# Designing a nanobody against MftB

The target is mycofactocin binding protein MftB from Bowmanella: MRSLQAADIQLTEYHTPPHWVVYVGQYKQTLLFPSKAKVLYDFIQQSDSVPFSSRVLREQFAGTDDEFLQLIDRLLSAGLLVQSI

The starting nanobody, numbered sequentially along its chain like the target: EVQLQASGGGLVQAGGSLRLSCAASGRTDSISFFAWFRQAPGKEREFVTAILWSVGLTSYTDSVKGRFTISRDNAKNTVYLEMNSLKPEDTAVYYCATRTKYSSGSLTTPEEWDYWGQGTQVTVSS

Folding the sequences together gives this model.
Amino acid sequence: MRSLQAADIQLTEYHTPPHWVVYVGQYKQTLLFPSKAKVLYDFIQQSDSVPFSSRVLREQFAGTDDEFLQLIDRLLSAGLLVQSI
Amino acid sequence: EVQLQASGGGLVQAGGSLRLSCAASGRTDSISFFAWFRQAPGKEREFVTAILWSVGLTSYTDSVKGRFTISRDNAKNTVYLEMNSLKPEDTAVYYCATRTKYSSGSLTTPEEWDYWGQGTQVTVSS
């Protein structure tokens, strides 16, 4: 079963709602996310891994399916989340 | 540049099933989402479903939930739409579409999609 996990990377974060600012030391990049993305990231990090088909992850997100899918895509593209097989 | 080839449409009776395919070729490494849209005569193109290509998470418009399933085959750069329990109101031309990681607008807005296939007609008779 495929799962999402927080990437094993060094990051520094600052949460100033409605924004979540993430500095990725490995890439020397500063990334800007909405606070809703932090909610998803924290849940995944605290859970070790979350299956893709699990309703538990979707239930943590107060927003549309559109918003949910796009934030997951952004977190993956930024290297903050990874897949495990 | 991405090329999309949609196929699998046809005529079925209400309650029937069809499976649509959409194969992508070209520069497919930038694709973030695939979607199916549909357009009935005299109506605007409407969102049906999307899949996040990298991980397979999906979204559906309410009227097709529980009846339609989008799926993917990463090796073939292909998405499928399995349509069950078809109704006459599902009659439309079905279009597949892709968008890149740089798109940020609503998934339900046709103008936010970068590449489109030619449509395939689905006709559901009562």

Every structure and binding outcome here is a computed prediction, and none has been measured.

## The CDR loops and the target's Asp65–Ser77 helix

Round 1 makes the substitution Ser32Arg in CDR1, where serine only grazes the target's Asp73. Assuming the binder acquires it, the complex is predicted to be more stable, and the variant becomes the parent sequence. Arg32 forms a salt bridge with Asp73 and a hydrogen bond to the target's Ser77. Its length and positive charge probably let it engage groups that serine could hardly reach.

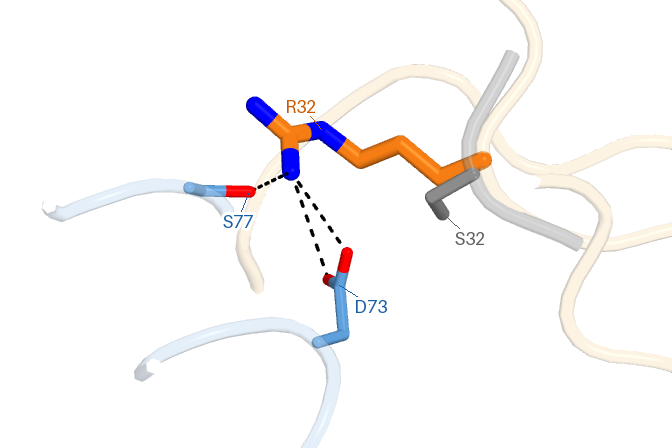
Ser32Arg beside the target's Asp73 and Ser77, with the old side chain gray, the new one orange and target residues blue. Dashes in these pictures mark polar contacts in a single prediction; only those that persist from model to model count as bonds in the text.

Round 2 tries Leu52Asn/Ser59Pro/Tyr102Ser/Ser106Ile. In CDR2, Leu52 rests against the target's Ile72 and Asp73, while Ser59 brushes Asp65, Asp66 and Leu69. In CDR3, Tyr102 lies on the target's Arg74 and Ser106 hydrogen-bonds to Asp66. The set is expected to weaken binding greatly, and no reliable binding mode emerges. Lost packing, a lost hydroxyl or a backbone constrained by proline could each contribute.

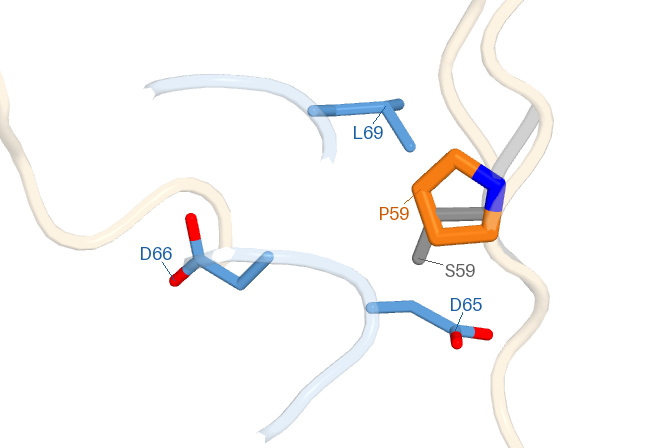
Ser59Pro, overlaid on the parent's pose, with the target's Asp65, Asp66 and Leu69.

Round 3 brings Phe33Gln/Leu57Pro/Ser103Thr/Ser106Gln. Phe33 in CDR1 covers the target's Leu69, Gln70 and Asp73, and Leu57 in CDR2 meets Phe68, Leu69 and Ile72. In CDR3, Ser103 skims the target's Gln70 and Ser106 bonds to Asp66. Against the parent sequence, predicted binding is far inferior, and the binder cannot be placed with confidence. Altering two hydrophobic contact residues at once is a plausible cause.

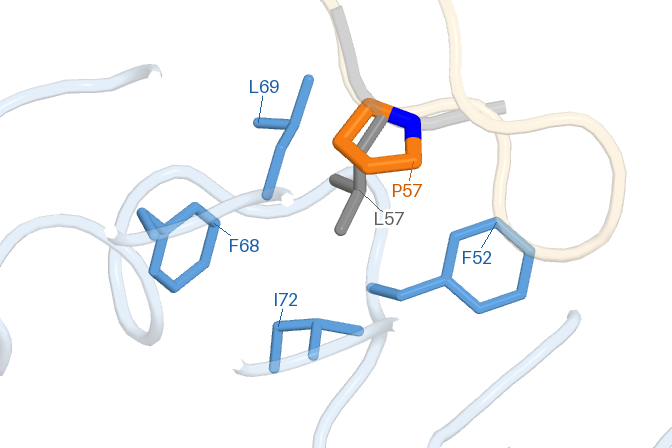
Leu57Pro, overlaid on the parent's pose, with the target's Phe52, Phe68, Leu69 and Ile72.

Round 4 introduces Tyr102Leu/Ser104Pro in CDR3, where the tyrosine leans on the target's Arg74 and the serine hardly reaches Gln70. Modelled in complex, the variant appears to be a stronger binder, and both substitutions are carried forward. Leu102 still contacts Arg74, and Pro104 has no lasting contact with the target. The contacts do not explain the gain, though proline may stiffen the loop usefully.

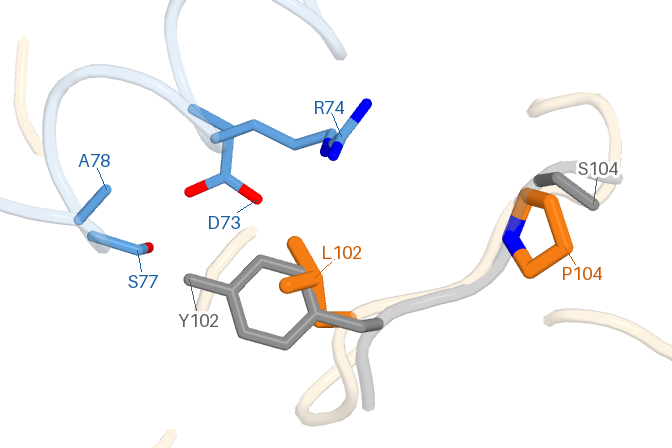
Tyr102Leu/Ser104Pro with the target's Asp73, Arg74, Ser77 and Ala78.

Round 5 tests Arg99Ser, at a CDR3 residue that hydrogen-bonds to the target's Gln70. Swap it in and the binder ends up much weaker in the prediction. Ser99 loses touch with the target, and the bonds from the binder's Gly105 to Gln70 and Ser106 to Asp66 also vanish. New bonds from its Ser59 and Ser103 do not compensate. Arginine may therefore help position the loop as well as supply its own bond.

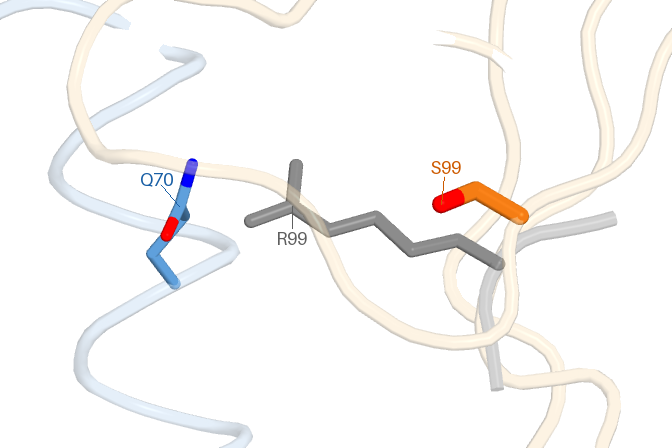
Arg99Ser with the target's Gln70.

## CDR2, the hydrophobic patch and neighboring contacts

Round 6 combines Arg32Val/Phe33Tyr/Ser54Arg/Ser103Pro. The binder's Arg32 holds the target's Asp73 and Ser77, Phe33 lies across the same helix, and Ser103 grazes Gln70. Ser54 in CDR2 makes a backbone hydrogen bond with Gln83 on a target strand. The combination is likely a major setback, and its pose is uncertain. Valine cannot form the salt bridge, but the other substitutions may share the blame.

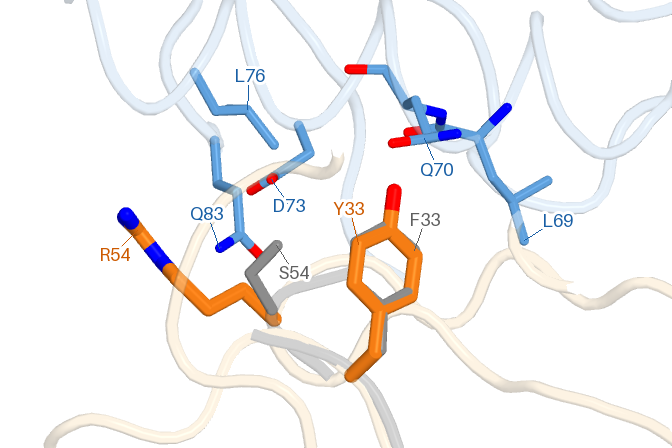
Phe33Tyr and Ser54Arg, overlaid on the parent's pose, with the target's Leu69, Gln70, Asp73, Leu76 and Gln83.

Round 7 tries Ser54Lys/Val55Leu/Arg99Leu/Ser106Lys. The binder's Ser54, Arg99 and Ser106 bond to the target's Gln83, Gln70 and Asp66 respectively, while Val55 in CDR2 nestles against Phe52, Leu76 and Gln83. With these substitutions, the complex is predicted to be less stable. Leu55 trades the target's Phe52 for Leu4, both lysines make only glancing contact, and Leu99 makes no steady one. The loss of the original hydrogen bonds probably accounts for the decline.

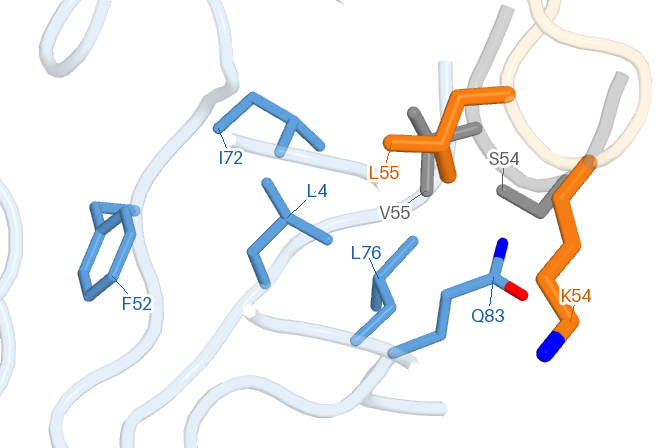
Val55Leu and Ser54Lys with the target's Leu4, Phe52, Ile72, Leu76 and Gln83.

Round 8 pairs Leu52Val/Ser103Gly. The leucine sits against the target's Ile72 and Asp73, and the serine is at the margin of Gln70. The pair is expected to weaken binding sharply, with no dependable model of the complex. Valine may be too short to fill leucine's place, or glycine may loosen CDR3.

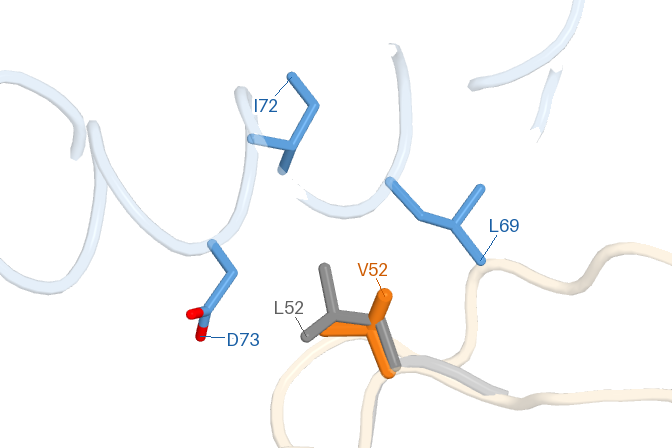
Leu52Val with the target's Leu69, Ile72 and Asp73.

Round 9 makes Leu57Asp, where the binder's leucine fits against the target's Phe52, Phe68, Leu69 and Ile72. Compared with the parent sequence, its computed binding is far inferior. Asp57 hydrogen-bonds to the target's Ser54 but gives up the hydrophobic packing. One polar bond seems poor payment for putting a charge against this nonpolar patch.

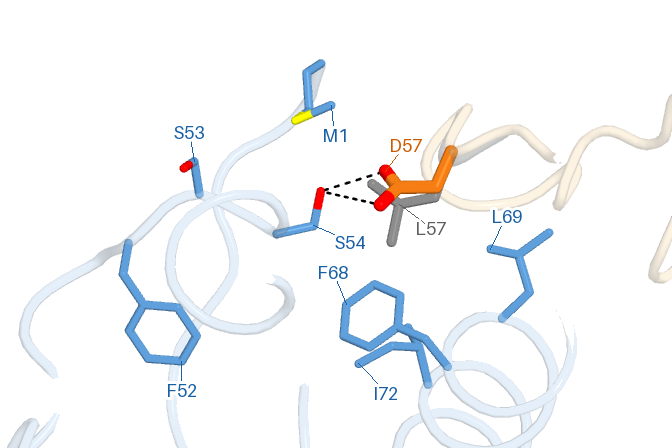
Leu57Asp with the target's Phe52, Ser54, Phe68, Leu69 and Ile72.

Round 10 introduces Ser54Tyr/Leu57Ile in CDR2, changing the residue bonded to the target's Gln83 and the one on the hydrophobic patch. In the model this is seemingly a much weaker binder, without a trustworthy pose. Tyrosine may crowd the loop, or isoleucine, which branches close to the backbone, may fit the patch poorly.

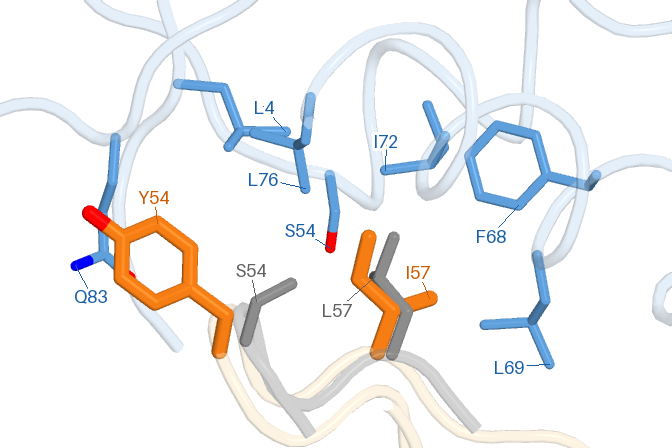
Ser54Tyr/Leu57Ile with the target's Phe68, Leu69, Ile72, Leu76 and Gln83.

Round 11 tests Phe33Tyr/Leu52Ile/Val55Thr/Gly105Pro. The binder's Phe33 and Leu52 flank the target's Asp73, Val55 touches Phe52, Leu76 and Gln83, and the backbone of Gly105 in CDR3 bonds to Gln70. Swap these in and predicted binding becomes far weaker, with the binder's position unresolved. Hydroxyls added at packing sites could be costly, as could proline's restriction of a bonded stretch of backbone.

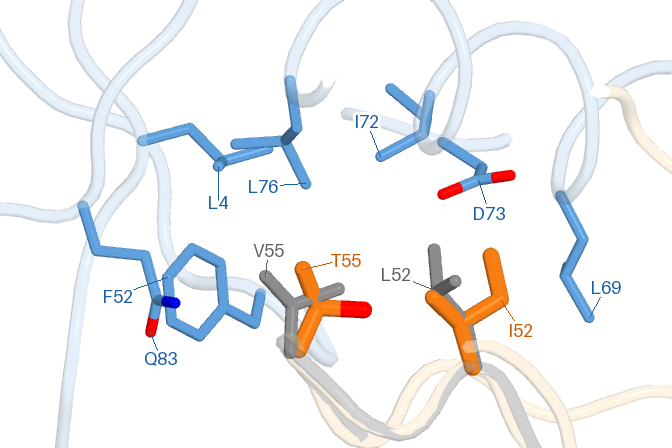
Val55Thr and Leu52Ile, overlaid on the parent's pose, with the target's Phe52, Ile72, Asp73, Leu76 and Gln83.

## Contacts around the target's Asp66, Leu69 and Gln83

Round 12 tries Leu52Tyr/Leu107Thr. Leu52 contacts the target's Ile72 and Asp73. Leu107 in CDR3 bonds through its backbone to the target's Asp66 and lies against Asp66, Leu69 and Gln70. The pair is likely a severe setback, and no convincing complex is predicted. Tyrosine may fit its site badly, while threonine offers less nonpolar surface to Leu69.

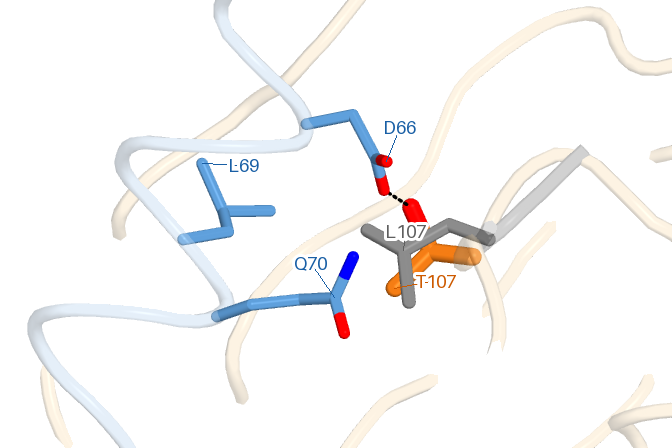
Leu107Thr with the target's Asp66, Leu69 and Gln70.

Round 13 brings Ser59Thr/Lys101Thr/Leu107Ile/Trp113Tyr. Ser59 lightly touches the target's Asp65, Asp66 and Leu69, and Leu107 grips the same end of the helix. Lys101 and Trp113 in CDR3 have no steady target contact. Assuming the binder acquires all four, the modelled complex is more stable, and this becomes the parent sequence. Thr59 packs against and hydrogen-bonds to Asp65, Ile107 retains leucine's contacts, and the binder's Leu52 now reaches Leu69. Thr101 and Tyr113 still make no lasting contact. Threonine's combination of hydroxyl and methyl may help at 59, though its contribution is not isolated.

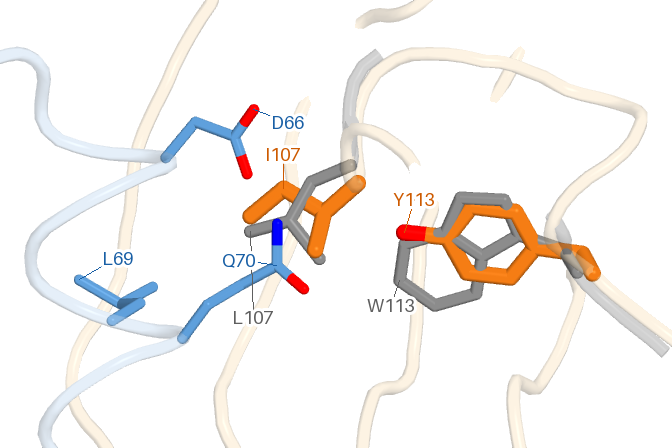
Leu107Ile and Trp113Tyr, shown with the target's Asp66, Leu69 and Gln70.

Round 14 combines Ser30Gly/Leu57Phe/Thr100Val/Glu112Gly. The binder's Leu57 rests on the target's Phe68, Leu69 and Ile72, whereas Ser30 in CDR1 and Thr100 and Glu112 in CDR3 make no persistent contact. The set is expected to improve binding, and all four are carried forward. Phe57 keeps those partners and adds the target's Leu4, Phe52 and Ser54, although the binder's Leu52 lets go of Leu69. The broad ring plausibly fills the patch better. The other three remain out of steady contact but could act through loop shape.

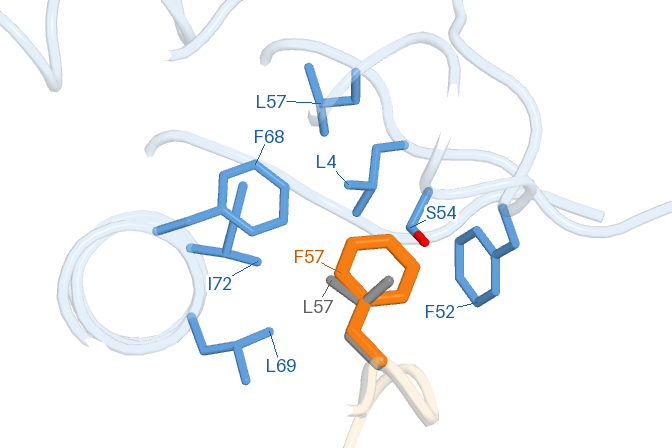
Leu57Phe with the target's Leu4, Phe52, Ser54, Phe68, Leu69 and Ile72.

Round 15 makes Ser54Pro at the binder residue whose backbone bonds to the target's Gln83. Set against the parent sequence, its predicted binding is far inferior. Pro54 merely brushes Gln83, and the binder's Phe33 loses Gln70 while Val55 gains Leu4. Proline has no amide hydrogen and restricts the backbone. Lysine also lost this bond in round 7, so the loop shape that serine allows may be what matters.

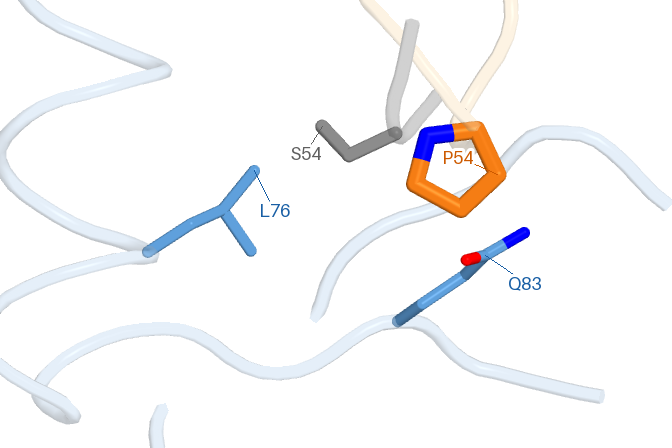
Ser54Pro with the target's Leu76 and Gln83.

Round 16 tests Arg32Thr/Phe33Tyr/Phe57Leu/Ile107Leu. The binder's Arg32 pairs with the target's Asp73 and Ser77, Phe33 and Ile107 share Leu69 and Gln70, and Phe57 fills the hydrophobic patch. Modelled with the target, the variant seems a much weaker binder and has no reliable pose. Both leucines served in earlier parent sequences, so suspicion falls more on the forfeited salt bridge or tyrosine's added hydroxyl.

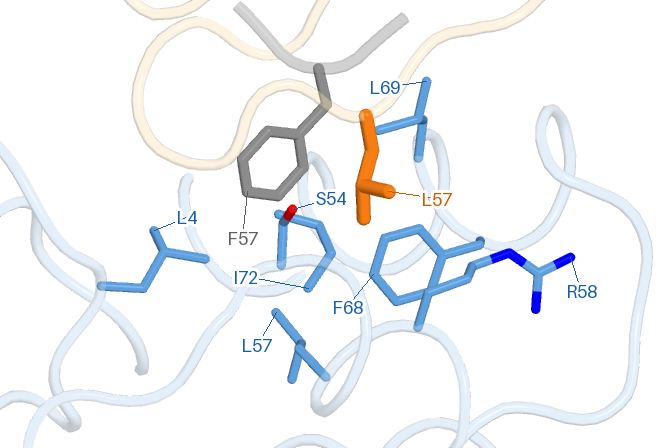
Phe57Leu with the target's Leu4, Ser54, Phe68, Leu69 and Ile72.

## What the target asks of a binder

The best design comes from round 14 and keeps the substitutions of rounds 1, 4 and 13. It is predicted to bind far better than the starting nanobody, with a confidently modelled interface: EVQLQASGGGLVQAGGSLRLSCAASGRTDGIRFFAWFRQAPGKEREFVTAILWSVGFTTYTDSVKGRFTISRDNAKNTVYLEMNSLKPEDTAVYYCATRVTLSPGSITTPEGYDYWGQGTQVTVSS

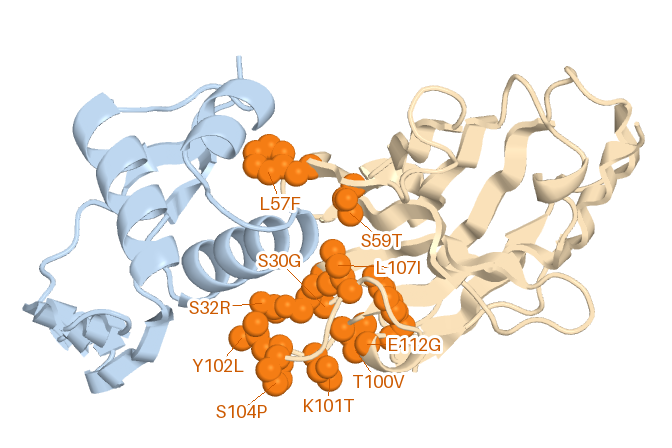
The final complex, with the target pale blue, the binder pale orange and side chains that differ from the start as orange spheres.

The predictions favor a hydrophobic center built around the target's Leu69 and Ile72. Binder position 57 suits a large nonpolar side chain, with phenylalanine in the best design, and 107 accepts leucine or isoleucine. Phe33, Leu52 and Val55 complete the packing. Every variant that replaced them fared worse, though none tested those positions alone.

Around this center, the predictions favor specific polar partners: the binder's Arg32 for the target's Asp73 and Ser77, Arg99 for Gln70, Thr59 for Asp65 and Ser106 for Asp66. The two arginines have the clearest support, from single substitutions. Backbone bonds from the binder's Ser54 to Gln83, Gly105 to Gln70 and Ile107 to Asp66 also appear worth preserving.

The predictions argue against a negative charge at binder position 57, proline at 54 and shortening Arg99 to serine. Less certainly, they disfavor bulky residues at 54 and tyrosine at 33. Proline has to be judged site by site, since the best design carries one at 104, where it makes no steady contact with the target.